# Designing an antibody against a FeS cluster biogenesis protein

An arginine stood out on one strand of the binding site, a long, charged side chain in a surface rich in phenylalanines and acidic residues. The site belonged to a FeS cluster biogenesis domain-containing protein from Bacillaceae, and the binder was an antibody Fv. All structures and outcomes here were computed, not measured.

Target sequence: MVFEISQSAANFYKNEFDLQNNEAIRLFVRGAEGFFLGVEKGELEQEAHIFEMNGVKFFINENDLWHFEGKKLDFCSKSEAMILS

Starting antibody: VH: QVQLVQSGAEVKKPGSSVKVSCKASGGSFRITPMSWVRQAPGQGLEYLGWIDPLMRVEKYNEKFKGRVTITADKSTSTAYMELSSLRSEDTAVYYCARGSPDDGYFDPFAYWGQGTMVTVSS VL: DVVMTQSPLSLPVTLGQPASISCRSSQSLLDSDGYYLLYWFQQRPGQSPRRLIYKASYRDSGVPDRFSGSGSGTDFTLKISRVEAEDVGVYYCMQSLHFPYTFGQGTKLEIK

Predicted structure:
Amino acid sequence: MVFEISQSAANFYKNEFDLQNNEAIRLFVRGAEGFFLGVEKGELEQEAHIFEMNGVKFFINENDLWHFEGKKLDFCSKSEAMILS
Amino acid sequence: QVQLVQSGAEVKKPGSSVKVSCKASGGSFRITPMSWVRQAPGQGLEYLGWIDPLMRVEKYNEKFKGRVTITADKSTSTAYMELSSLRSEDTAVYYCARGSPDDGYFDPFAYWGQGTMVTVSS
Amino acid sequence: DVVMTQSPLSLPVTLGQPASISCRSSQSLLDSDGYYLLYWFQQRPGQSPRRLIYKASYRDSGVPDRFSGSGSGTDFTLKISRVEAEDVGVYYCMQSLHFPYTFGQGTKLEIK
């Protein structure tokens, strides 16, 4: 599994969510044919793929991996846009 | 408390365009996608499309492809829907709607604007 | 497009009696997370729609517990255990698994 989360992306979501102990940020896919990045607070599952940046934990469940393989999640401060590419 | 406030009613001639605004307050505008839905008088609900202001991605119902444009201005927390080449059958109430942070932002239509009546008549 | 079919389209109900509205989709609404992306909305006369139920069975905040949603696959139901006068309006189901999102035709609930 190759997937990257930039410092700027992690900082953006750190500021958006008030995470509790053992909470992390779930990344997932919404919709069968057209997709947008789904983001929510959640608790880690045993079969999840975990990514950590700037003390923030992100996870992707097995059924969602195909969407993220070989990609990078990055927040561009100039455009103020989140990019998954 | 999330509120969506839309621009006022419009009367348009066939062949012209209309641009409806939807100003959001409460909650985060830029991480919550905004959708547009319409309802012709006495009819059901019809989905137009949505915009994700954070990802800068929009998607449109193919039924309206080429006629509908959805945009967002993050500095004013306002989304816009523009419908061009208006026909009499485009007469409807147009709603903006968005998800809720309480359910992950992506369960649609938790909050609705008050609606904007667009009347197309010659 | 996924076709959403509601029945009945007109539902006269005596106050205090239960009501049941069916919604059938032309395709399964099960997403990869095991949730059904099926939603119920209420539109009272002269008002914007209001979401009642998300993900088939979860009640939104502020929605009375007399409303409940159930179902799986392609068959879903909205139930009102005891109809009240304020429940008059049109009820829509909607799916968000397949783009474009599509609504049922609506069920008009009236007090007889």

Numbering ran sequentially along each chain, with antibody residues marked heavy or light. Each trial was compared with the parent sequence, the best design up to that point, and its substitutions were kept only if they improved on it.

In the starting model, heavy L54 and M55 of CDR-H2 lay against a hydrophobic patch comprising target F12, L37, F75 and M82. Heavy F106 of CDR-H3 rested on the arginine, target R30, and on target F36 and G38. Light D33 of CDR-L1 formed a salt bridge with target R26.

## The target's strands and their rim

Trial 1, heavy S100I + D103N + F106L, scored below the parent sequence. Within CDR-H3, heavy L106 met target F28 but gave up the phenylalanine's contacts with target R30, F36 and G38. Heavy N103 only grazed target E40, and heavy position 100 stayed out of steady contact. A branched leucine may have covered the strands less well than a flat ring.

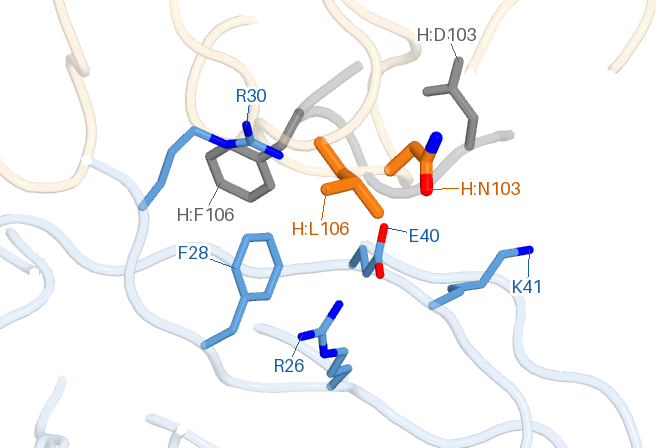
Heavy F106L and D103N near target F28, R30 and E40, with the old binder overlaid on the new pose, old side chains gray, new ones orange and target residues blue. Dashes in these pictures mark polar contacts in a single prediction; the text follows the consensus of the predictions, so the two can differ.

Trial 2, heavy R56E + light S32K, was predicted to improve binding and became the parent sequence. Light S32 had offered only a backbone hydrogen bond to target N63. The lysine kept it, lay along target V29, N63 and D64, hydrogen-bonded to the V29 backbone and formed a salt bridge with D64. Its reach and charge plausibly outweighed the repulsion from nearby target R26. In CDR-H2, heavy E56 still touched target A81 but lost the arginine's bond to the target S79 backbone. Neither substitution was tested alone.

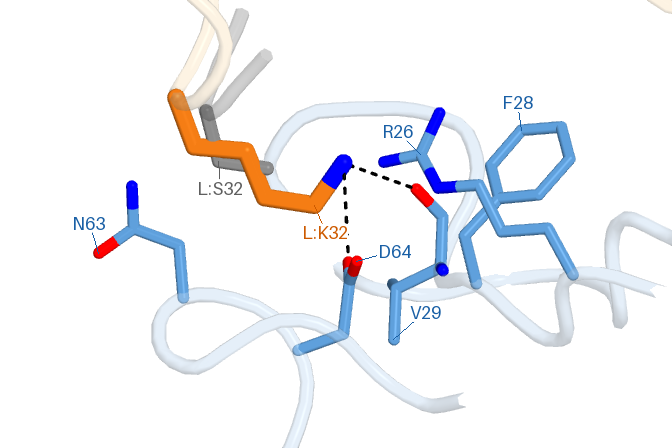
Light S32K beside target R26, V29, N63 and D64.

## CDR-H1, CDR-L3 and the hydrophobic patch

Trial 3, heavy R30K + light H98F + light F99H, was predicted to be neutral and was not kept. Heavy R30 had touched target F12 and paired with target E16, whereas the lysine held no lasting contact. Light F98 exchanged a hydrogen bond to target E33 for contact with target A32, and light H99 left target F35 to skim E33. The contacts did not explain why these losses were tolerated.

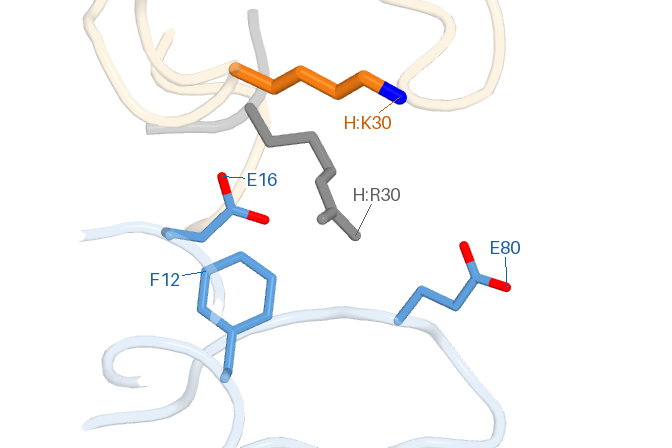
Heavy R30K with target F12, E16 and E80.

In trial 4, light S96Y + L97F underperformed in silico. Light Y96 brushed target R30 as the serine had, and light F97 preserved the leucine's packing and backbone hydrogen bond with target A32. Elsewhere, heavy P33 lost target F36. The larger rings gained nothing, although the cause of the decline was unclear.

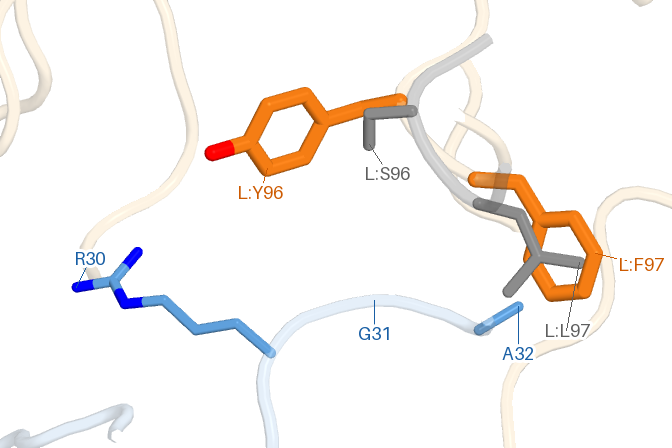
Light S96Y and L97F near target R30, G31 and A32.

Trial 5, heavy L54F + light H98L, scored far below the parent sequence. The complex could not be modelled reliably, so its contacts were unknown. Heavy L54 had nestled among target F12, Y13, F75 and M82, with a backbone hydrogen bond to M82, while light H98 had bonded to target E33. Phenylalanine may have been too bulky for that pocket, but the removal of the polar histidine could also have mattered.

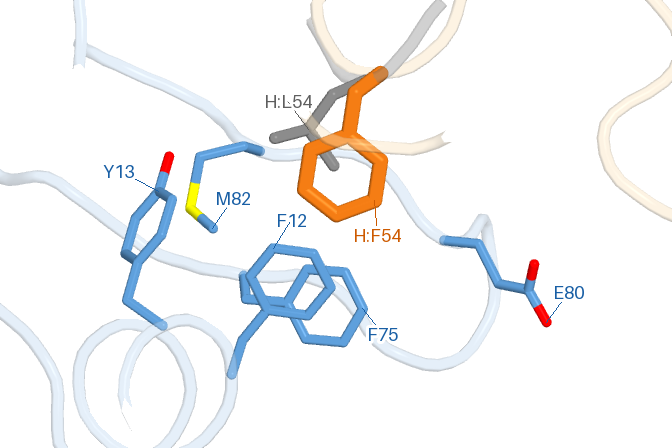
Heavy L54F with target F12, Y13, F75 and M82.

Heavy R30Y + light L97D, in trial 6, was predicted to bind worse. Heavy Y30 stayed on target F12 but replaced the salt bridge to target E16 with a hydrogen bond to target E80. Light D97 lost the leucine's backbone bond and close fit with target A32, perhaps because a carboxylate was a poor partner for alanine. Heavy I31 also slipped off target F12.

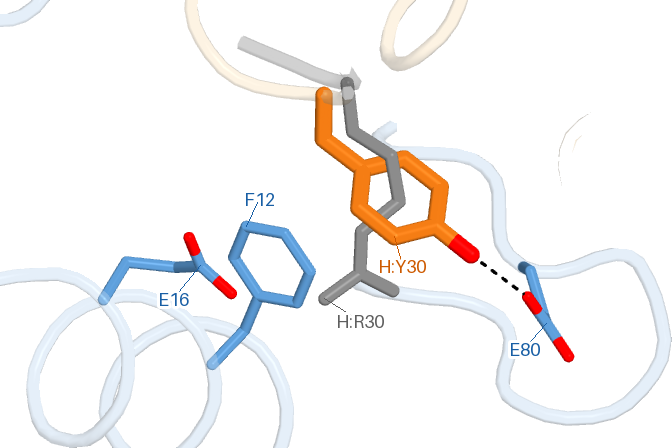
Heavy R30Y beside target F12, E16 and E80.

## CDR-H1 and CDR-H3

Trial 7, heavy R30L + G104N + Y105F, outperformed the parent sequence in silico and replaced it. Heavy L30 gave up the salt bridge to target E16 and lay against target F12 and E80. Heavy N104 hydrogen-bonded to target E40, which the glycine had scarcely reached. Heavy F105 met target F17, where the tyrosine had made no stable contact. Elsewhere, heavy D52 gained a salt bridge with target R30, and heavy V57 reached target F36. Nonpolar groups against rings and an amide against an acid were plausible reasons for the gain, but the credit could not be divided.

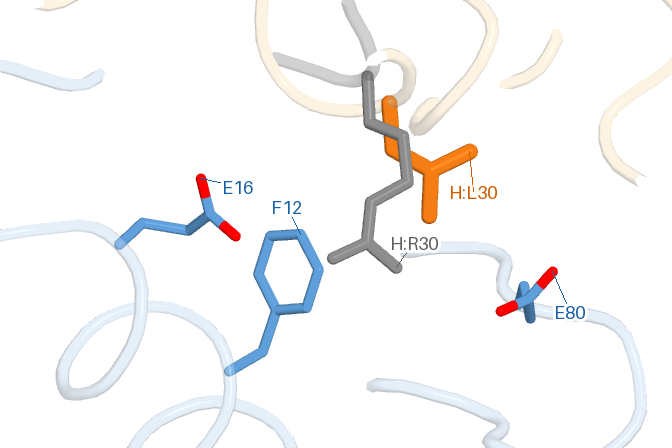
Heavy R30L near target F12, E16 and E80.

In trial 8, heavy T32Y + P101E + D103S scored about level with the parent sequence, which was retained. None of these positions engaged the target steadily before or after, which probably explained their tolerance of new sizes and charges. Heavy I31 lost its contact with target Y13 at no evident cost.

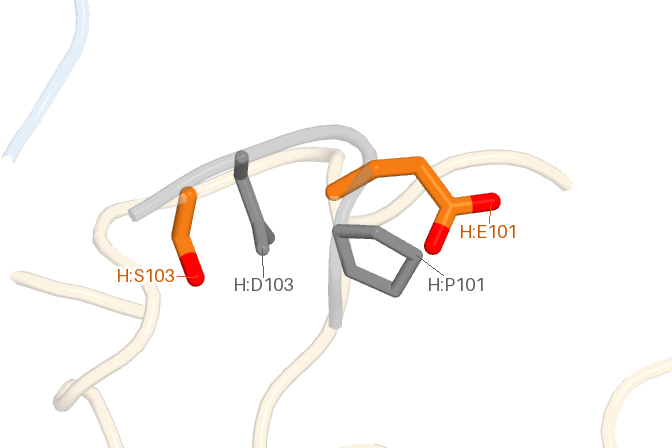
Heavy P101E and D103S, with no target residue near enough to be drawn.

Trial 9, heavy D103S + heavy F106L + light H98Y, was predicted to be deleterious. Heavy F106 had spanned target F28, R30, G38 and V39, but leucine reached only F28 and R30, and the heavy D52 salt bridge disappeared. Light Y98 sat more closely on target A32 than the histidine had. Because heavy D103S had been tolerated in trial 8, suspicion fell again on the missing ring, without proof.

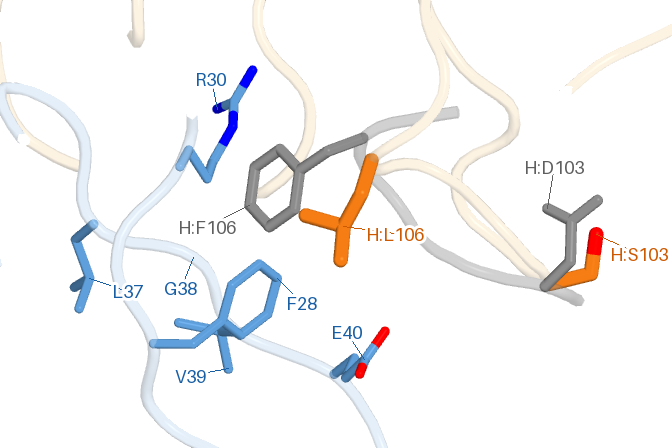
Heavy F106L and D103S with target F28, R30, G38 and V39.

## CDR-H2 and CDR-L1

Trial 10, heavy P33Y + heavy D52N + light K32R, was predicted to impair binding severely. Heavy Y33 gained contact with target F36 and a bond to the target L37 backbone, where proline had merely grazed target R30. However, uncharged heavy N52 lost the salt bridge to target R30, which paired with heavy D107 instead. Light R32 lay against target W66, abandoning the lysine's bonds to target V29 and D64. The new contacts apparently could not replace the original charge pairs.

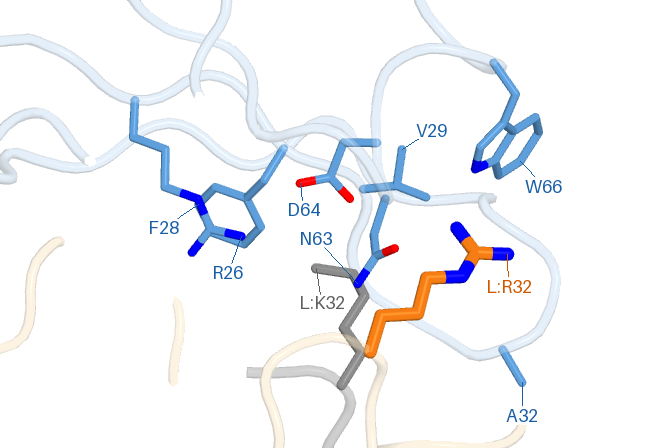
Light K32R with target R26, V29, D64 and W66.

With heavy M55W + E56W, trial 11 scored far below the parent sequence. Heavy W55 kept the methionine's contacts with target L37 and M82 and added target L73, I83 and L84, while heavy W56 lost target A81. Heavy D52 again ceded target R30 to heavy D107, and heavy V57 left target F36. The bulky indoles may have shifted CDR-H2, enlarging the contact at one position at its neighbours' expense.

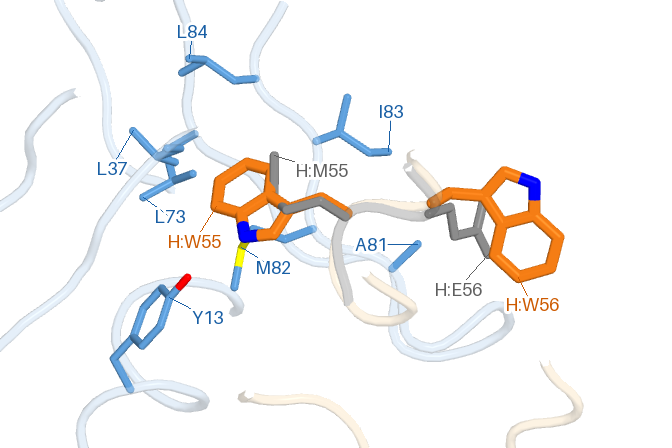
Heavy M55W and E56W with target L37, L73, A81, M82 and L84.

## Around target R30 and R26

Trial 12, heavy F106P + light D33I + light L97Y, underperformed by a wide margin in silico. Heavy P106 retained just a glancing contact with target R30 in place of the ring's broad coverage, and heavy F105 lost target F17. Nonpolar light I33 could not maintain the salt bridge with target R26. Light Y97 improved on the leucine's faint contact, meeting target G31 and A32 and bonding to the latter's backbone, but this seemingly did not compensate.

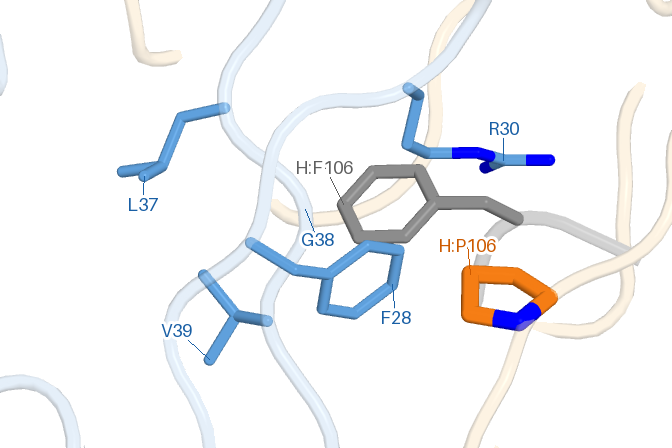
Heavy F106P near target F28, R30, G38 and V39.

Trial 13, heavy L30H + F106M, was predicted to bind much worse. The more polar heavy H30 hardly reached the leucine's partners, target F12 and E80. Heavy M106 touched target F28 and E40 and bonded through its backbone to target R30, but no longer covered target G38 and V39. Heavy D52 and F105 also lost their partners. Although not isolated, the methionine fitted the idea that this position needed a ring as well as hydrophobicity.

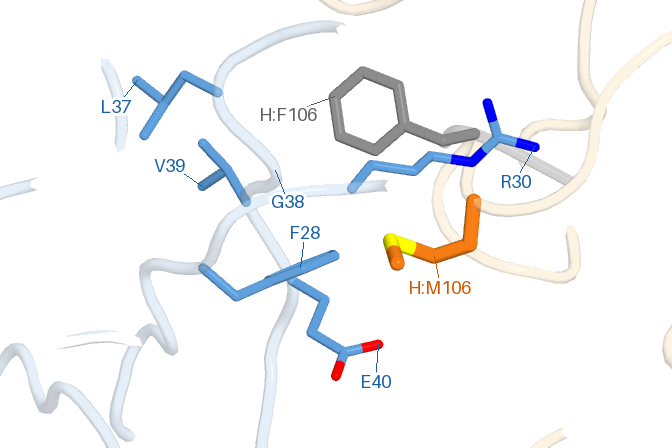
Heavy F106M with target F28, R30, G38, V39 and E40.

In trial 14, heavy L30K + light L97F + light Y101R was predicted to be strongly deleterious. Heavy K30 kept target F12 and formed a salt bridge with target E80, while light F97, like the leucine, only skimmed target A32. Light R101 lost the tyrosine's hydrogen bond to target E33 and brought positive charge close to target R30, whose bridge to heavy D52 vanished. Repulsion there was a plausible contributor.

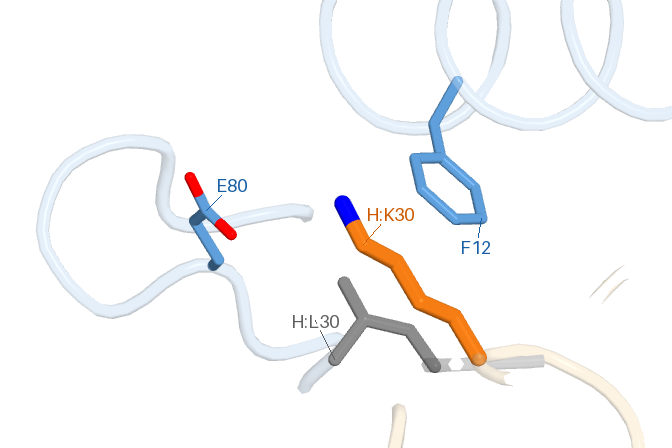
Heavy L30K beside target F12 and E80.

Trial 15, heavy W50A + light D33E + light S96I, scored below the parent sequence. Heavy A50 still touched target F36 but lost the tryptophan's contact with target E33. Light E33 preserved the salt bridge to target R26, and light I96 traded a faint contact with target A32 for one with G31. Heavy D52 lost its bridge to target R30, and heavy F106 left target G38, suggesting that removing the large indole may have unsettled the surrounding interface.

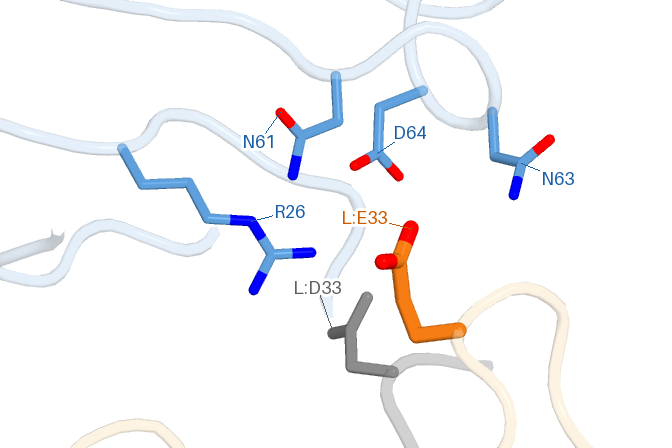
Light D33E near target R26, N63 and D64.

## What the target favored in a binder

The best design came from trial 7 and carried heavy R30L + R56E + G104N + Y105F together with light S32K. It scored far above the starting antibody, and its interface was predicted with confidence.

Final sequence: VH: QVQLVQSGAEVKKPGSSVKVSCKASGGSFLITPMSWVRQAPGQGLEYLGWIDPLMEVEKYNEKFKGRVTITADKSTSTAYMELSSLRSEDTAVYYCARGSPDDNFFDPFAYWGQGTMVTVSS VL: DVVMTQSPLSLPVTLGQPASISCRSSQSLLDKDGYYLLYWFQQRPGQSPRRLIYKASYRDSGVPDRFSGSGSGTDFTLKISRVEAEDVGVYYCMQSLHFPYTFGQGTKLEIK

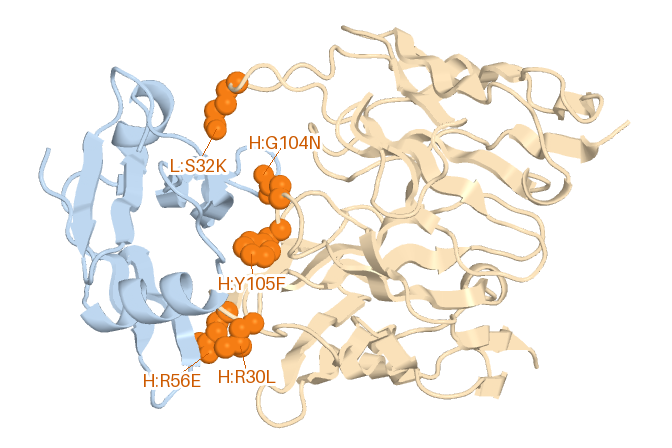
The whole final complex, with the target pale blue, the binder pale orange and side chains that differ from the start as orange spheres.

Because substitutions always came in groups, each positional preference remained an inference. The predictions favored moderately sized nonpolar side chains on the patch around target F12 and M82, namely leucine at heavy 30 and 54 and methionine at heavy 55. They favored aromatic rings elsewhere, with heavy F106 across target F28, R30, G38 and V39, heavy F105 on target F17, and heavy W50 on target E33 and F36.

The preferred charge pairs were heavy D52 with target R30, light K32 with target D64, and an acid at light 33 with target R26. Hydrogen-bond donors suited the target's glutamates, with heavy N104 serving target E40 and light Y101 serving target E33.

The predictions disfavored designs that replaced heavy F106, crowded heavy 54 to 56 with large rings, broke those charge pairs or put positive charge beside target R30, even when new contacts appeared elsewhere.